Substitutions in a nanobody designed against a CENP-V/GFA domain protein

The starting design was a nanobody modelled against a largely hydrophobic face of a CENP-V/GFA domain-containing protein from Geminigeraceae, with all three CDR loops and some framework in contact. All structures here were predicted, and the binding outcomes were computed from them rather than measured.

Target: MSSYSCICGKVKVEYSGNPMFVAYCHCVECRKTCAAPYFHGSGFPKDNVKIVNGESTGSFAAKQMPRHFCKDCGTYVYGNAGEFYVLPCGLMDKPPAAQFHIWTSEKAIPVLPEDGLPRFEQGPK

Starting nanobody: QVQLVESGGGLVQAGDSLRLSCAASGRTSRILVMGWFRQAPGKERERVASIIVEIDLPDYADSVKGRFTISRDNAKRTLYLQMNTLKPEDTAVYYCAAVDSSYFMYWGQGTQVTVSS

Modelled complex:
Amino acid sequence: MSSYSCICGKVKVEYSGNPMFVAYCHCVECRKTCAAPYFHGSGFPKDNVKIVNGESTGSFAAKQMPRHFCKDCGTYVYGNAGEFYVLPCGLMDKPPAAQFHIWTSEKAIPVLPEDGLPRFEQGPK
Amino acid sequence: QVQLVESGGGLVQAGDSLRLSCAASGRTSRILVMGWFRQAPGKERERVASIIVEIDLPDYADSVKGRFTISRDNAKRTLYLQMNTLKPEDTAVYYCAAVDSSYFMYWGQGTQVTVSS
């Protein structure tokens, strides 16, 4: 059992087991959600995640999934994709290694790291 | 935009094996993860197994580790679940699922697996 909290400590996310996937997402929505040049996120099955004090979160509907943040401190704590949650790896003490890059067509950094990971453009719409 | 069609379900005895198939069609090039979920009567749907498509990295729920194997045939765009040493508690509707690079989740119609004691 692992956990992380928002900055103020009111919202805690407990999680267990292995993620379904771990990605660096370069899409504009993720970058704006985190105010960061890319997002390191991990998908966990709903049954492996417990949101403690979830009533202290606000949320907004985004194109990809509802995104939840602490109402008091603003920390982005998870995305709700229905049968799984997307957990911000930057809040974890021991983040899992990313397995691929997605939405590289929207990257903010000019050159992606030479990490050997598969890269997926979303392509033109 | 992605269609998933399961097959291979049926009625078997405890200890038997069964292989499920899931044919994927449509815009499959952006699928990151495919997997199998199941739902028993009166229970929530739960993940059984998943596989990261690009690197063929599988993961399993604890309840099926060592008994079930997820695999893919990339040329046929087909996902498999080999289920060995079946138990009555494996009785459920099994759903194929896929997650694309935008985190949209696609579902098949489900196939019934019934394991009698």

Numbering runs sequentially along each chain and follows no antibody scheme. The binder's CDR1 lay on target Phe21, Phe100 and Ile102, and its CDR2 on target Gln99, Phe100, Pro118 and Phe120. CDR3 reached from target Glu83 and Phe84 across to Trp103. Below, substituted residues always belong to the binder, and the residues they touch belong to the target.

The first design had tyrosine in place of Ile52, a CDR2 residue resting on Gln99 and Phe100. Predicted affinity fell. No reliable pose emerged, so it is only an inference that the ring was too bulky for the site.

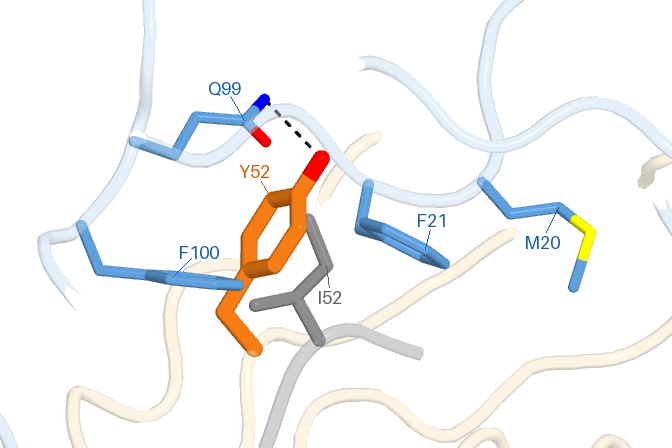
Tyrosine in place of Ile52 near target Phe21, Gln99 and Phe100, with the old side chain gray, the new one orange and target residues blue. Only one of the repeated predictions is pictured each time, with dashes for its possible hydrogen bonds; the text counts only contacts that most of the models share.

Lysine in place of Leu32 came with lysine in place of Ser102. The CDR1 leucine had lain against Phe100 and Ile102, while the CDR3 serine only grazed Gln64 and Trp103. The pair brought a large predicted loss. The complex could not be modelled with confidence. Burying a charge at 32 is a plausible cause, though neither lysine was tried alone.

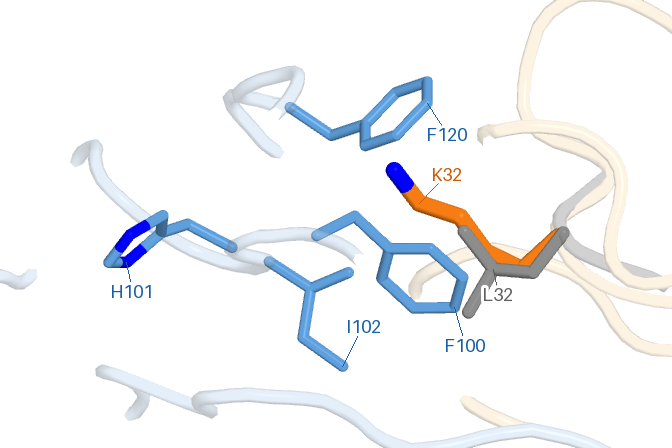
Lysine in place of Leu32, laid onto the earlier pose, with target Phe100, Ile102 and Phe120.

Next came phenylalanine in place of Asp59, a CDR2 residue that brushed Asn18. This was a predicted loss, again without a dependable pose. A large nonpolar ring may have been a poor partner for that polar loop residue.

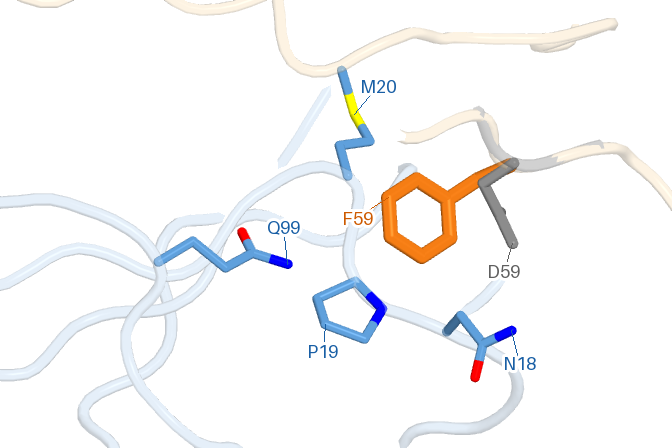
Phenylalanine in place of Asp59, laid onto the earlier pose, with target Asn18, Pro19 and Met20.

Another design put leucine in place of Ser101, which held CDR3 to Trp103 through a backbone hydrogen bond. Predicted affinity held steady. Leucine kept the bond and reached Ile102, but binder Met105 lost touch with Glu83, so the changes may have cancelled.

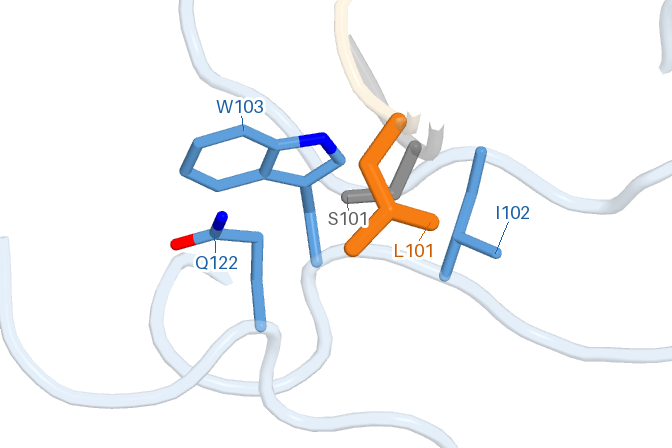
Leucine in place of Ser101, with target Ile102, Trp103 and Gln122.

Tryptophan in place of Leu32 was paired with glutamine in place of Val99. The leucine had touched Phe100 and Ile102, and the CDR3 valine Phe84. The result was a predicted loss. With the pose uncertain, either excess bulk at 32 or a polar amide at 99 could have been responsible.

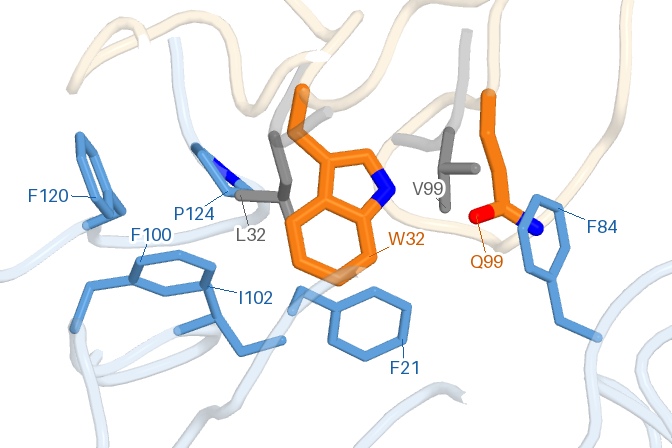
Tryptophan in place of Leu32 and glutamine in place of Val99, with target Phe21, Phe84, Phe100 and Ile102.

Isoleucine in place of Val99 lengthened the side chain on Phe84 by one carbon. Predicted affinity rose, and this design became the running best. Isoleucine kept Phe84 and extended to Met20 and Phe21, while binder Asp59 settled against Asn18. The added carbon probably filled spare hydrophobic space.

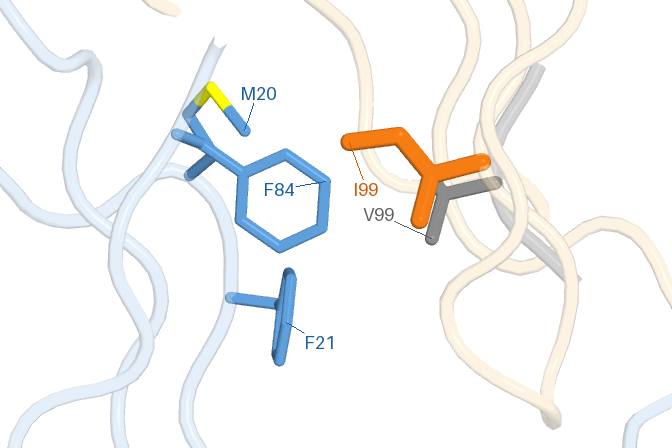
Isoleucine in place of Val99, with target Met20, Phe21 and Phe84.

In CDR1, serine in place of Arg30 accompanied isoleucine in place of Leu32. The arginine had leaned on Gln122, and the leucine on Phe100 and Ile102. Together they gave a predicted gain, and both were carried forward. Serine only skimmed Gly123 and Pro124, while isoleucine touched Phe21, Phe100 and Pro124. A better hydrophobic fit at 32 may have helped, as may shedding the long arginine, but the two were not separated.

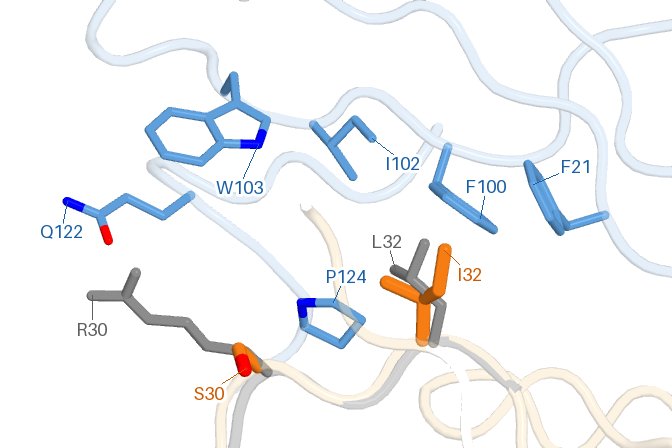
Isoleucine in place of Leu32 and serine in place of Arg30, with target Phe21, Phe100, Gln122 and Pro124.

Asparagine in place of Ser102 was combined with histidine in place of Tyr103. The serine had little contact with Gln64 and Trp103, whereas the CDR3 tyrosine nestled among Phe21, Gln64, Met65, Phe84 and Val86. Predicted affinity dropped. Asparagine made a hydrogen bond to Gln64, and histidine kept the tyrosine's partners except Gln64. The smaller, more polar ring may have filled the pocket less well, though asparagine could share the blame.

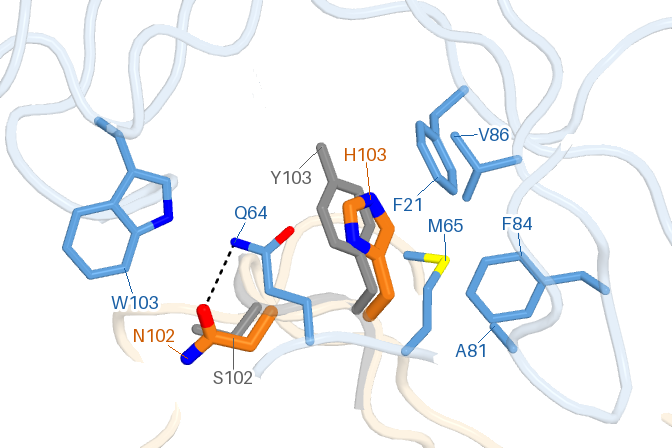
Histidine in place of Tyr103 and asparagine in place of Ser102, with target Phe21, Gln64, Met65, Phe84 and Val86.

Tryptophan in place of Tyr103 put a larger ring into that same pocket. A predicted loss followed. Tryptophan reached Cys25 and Ile102 but gave up Phe84. Binder Ile32 also left Phe21, and binder Asp59 left Asn18, suggesting that the bulk disturbed the wider fit.

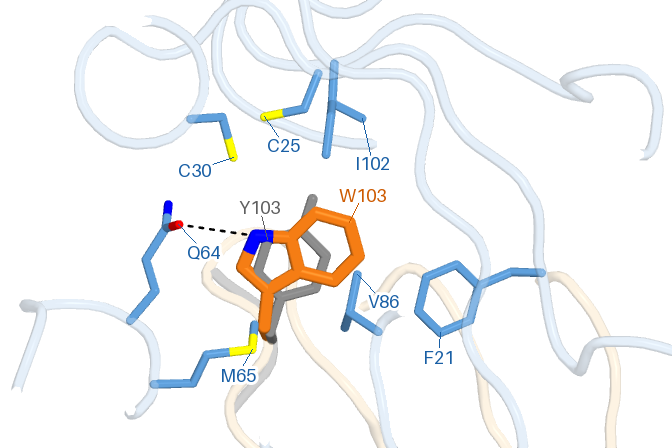
Tryptophan in place of Tyr103, with target Phe21, Cys25, Met65, Val86 and Ile102.

Then came threonine in place of Ser101, which by now had both its backbone bond to Trp103 and a hydrogen bond to the Gln122 backbone. The predicted gain made this the running best. Threonine dropped the Gln122 bond, kept the one to Trp103 and pressed against Ile102 and Phe120, while binder Ser30 closed on Pro124. Its methyl group seemed to add packing in a compact form that the longer leucine had not offered.

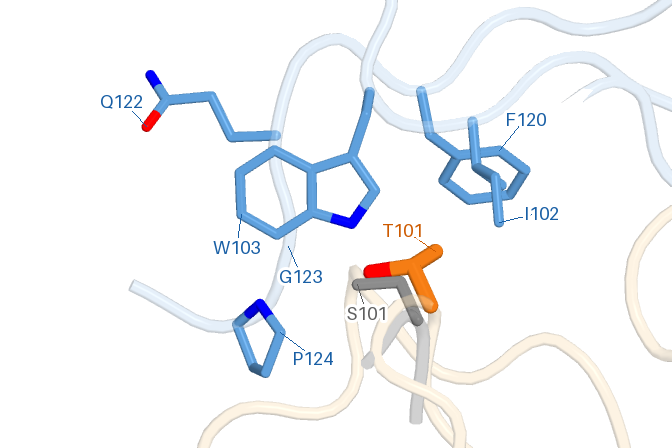
Threonine in place of Ser101, with target Ile102, Trp103, Phe120 and Gln122.

With isoleucine in place of Ser30, which sat on Pro124, predicted affinity was essentially unchanged. Isoleucine lay against Gln122 instead, apparently trading one peripheral contact for another.

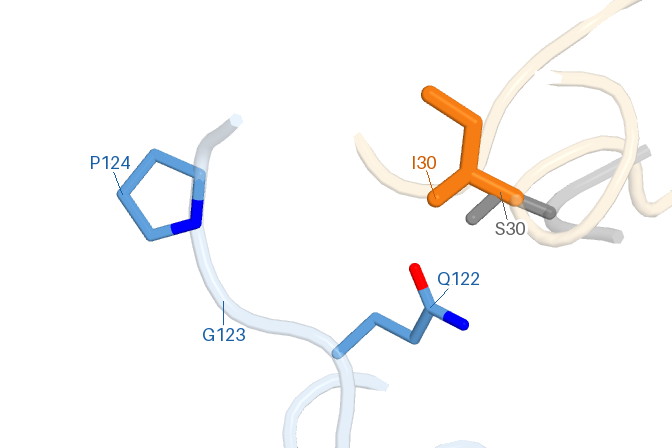
Isoleucine in place of Ser30, with target Gln122, Gly123 and Pro124.

Leucine in place of Ile55 was tried with arginine in place of Ser102. The CDR2 isoleucine had touched Gln99, and the serine had skirted Gln64, Trp103, Gly123 and Pro124. There was no clear predicted gain or loss, and neither was kept. Leucine added Pro118 and arginine rested on Pro124. Both positions may have been exposed enough to tolerate change, unless their effects offset each other.

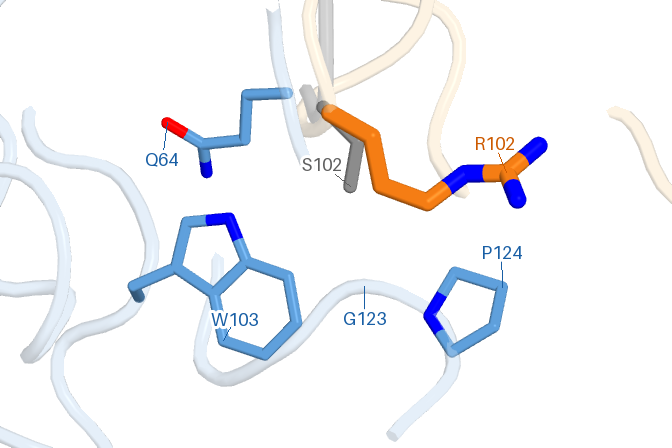
Arginine in place of Ser102, with target Gln64, Trp103, Gly123 and Pro124.

Valine in place of Ile52 shortened a side chain that now contacted Met20, Phe21 and Phe100. Up went the predicted affinity, giving a new running best. Valine touched Phe21, Gln99 and Phe100, and binder Glu54 came against Phe120. The smaller residue probably let CDR2 seat more closely, consistent with the earlier predicted loss from tyrosine.

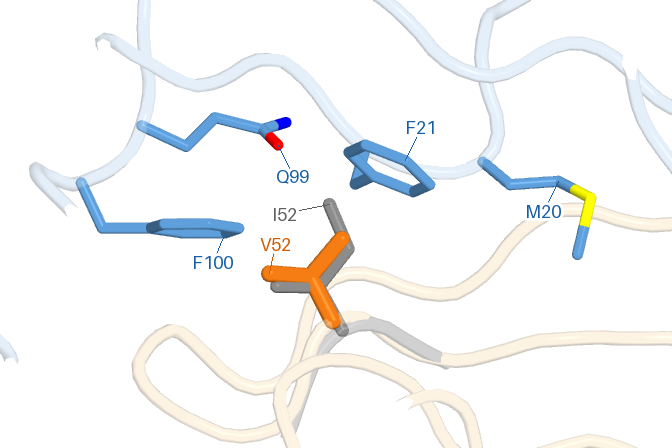
Valine in place of Ile52, with target Met20, Phe21, Gln99 and Phe100.

Asparagine in place of Ser30, then only loosely touching Gln122, Gly123 and Pro124, left predicted affinity level. It lay against Gln122 and hydrogen-bonded to it, but a bond at this edge may have done little more than replace bonds to water.

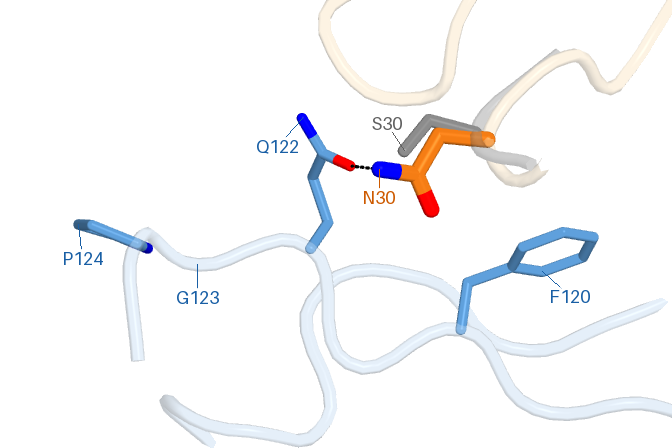
Asparagine in place of Ser30, with target Gln122, Gly123 and Pro124.

Alanine in place of Glu54 trimmed a CDR2 residue lying on Pro118 and Phe120. This produced a predicted gain and became the running best. Alanine had the same partners, so the contacts alone did not explain it. Removing a charge from a nonpolar patch may have lowered the cost of displacing water.

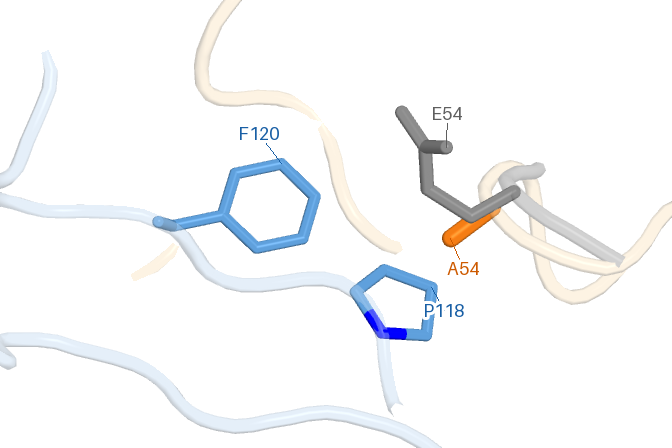
Alanine in place of Glu54, with target Pro118 and Phe120.

Histidine in place of Val52 went in with tryptophan in place of Ser102. The valine had been against Phe21, Gln99 and Phe100, and the serine had made only glancing contacts around Gln64, Trp103 and Pro124. Predicted affinity fell sharply. Histidine kept the valine's partners and hydrogen-bonded to Gln99, tryptophan lay on Lys63, Gln64 and Trp103, and binder Asp100 lost Pro124. Either ring could have strained the fit, although crowding at 52 would agree with the other variants there.

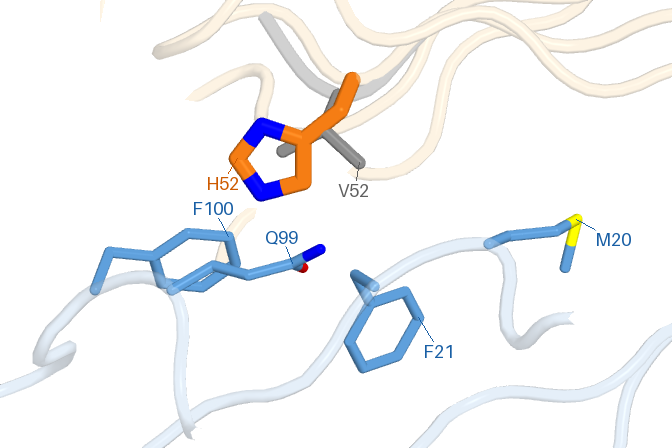
Histidine in place of Val52, with target Met20, Phe21, Gln99 and Phe100.

Tyrosine in place of Val52 was joined by serine in place of Thr101. The valine had touched Phe21, Gln99 and Phe100, and the threonine Ile102 and Phe120, besides its backbone bond to Trp103. The predicted loss was large. Tyrosine hydrogen-bonded to the backbone of Pro19, Met20 and Phe21 but left Phe100, and serine kept only the Trp103 bond. Binder Glu44 lost its salt bridge to Lys46 and approached the like-charged Asp47. The nanobody seemed to have shifted, and both substitutions probably contributed, since each had been the poorer choice in an earlier comparison.

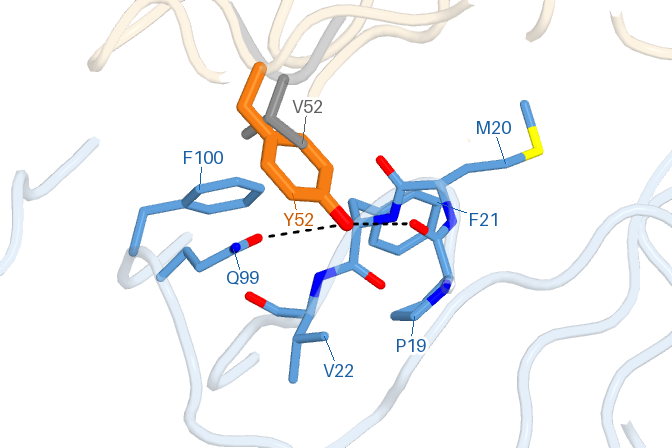
Tyrosine in place of Val52, with target Pro19, Met20, Phe21, Gln99 and Phe100.

The best design overall was the one that introduced Ala54, and it also carried binder Ser30, Ile32, Val52, Ile99 and Thr101. It showed a large predicted gain over the start and a confidently modelled interface.

Final nanobody: QVQLVESGGGLVQAGDSLRLSCAASGRTSSIIVMGWFRQAPGKERERVASIVVAIDLPDYADSVKGRFTISRDNAKRTLYLQMNTLKPEDTAVYYCAAIDTSYFMYWGQGTQVTVSS

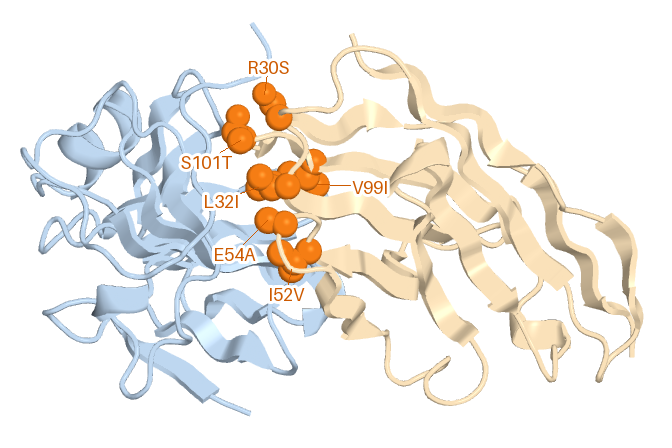
The whole final complex, with the target pale blue, the binder pale orange and side chains that differ from the start as orange spheres.

For this target, the predictions favored compact hydrophobic side chains against its aromatic face. That meant isoleucine at binder 32 and valine at 52 over target Phe21 and Phe100, isoleucine at 99 against target Phe84, and alanine at 54 beside target Pro118 and Phe120. Binder 101 did best as threonine, packing against target Ile102 and Phe120 while keeping the backbone bond to Trp103. The pocket lined by target Phe21, Met65, Phe84 and Val86 preferred tyrosine at binder 103.

Around this core, binder Glu44 and Arg45 formed salt bridges with target Lys46 and Glu83, and binder Asp59 hydrogen-bonded to target Asn18. Binder 30 accepted serine, isoleucine or asparagine about equally, and no design that changed 102 brought a predicted gain. The predictions argued against rings at binder 52, phenylalanine at 59 and tryptophan at 103. Less certainly, because these came in pairs, they also disfavored charge or bulk at 32 and a polar residue at 99. Small adjustments of fit were favored over larger side chains, even ones that added hydrogen bonds.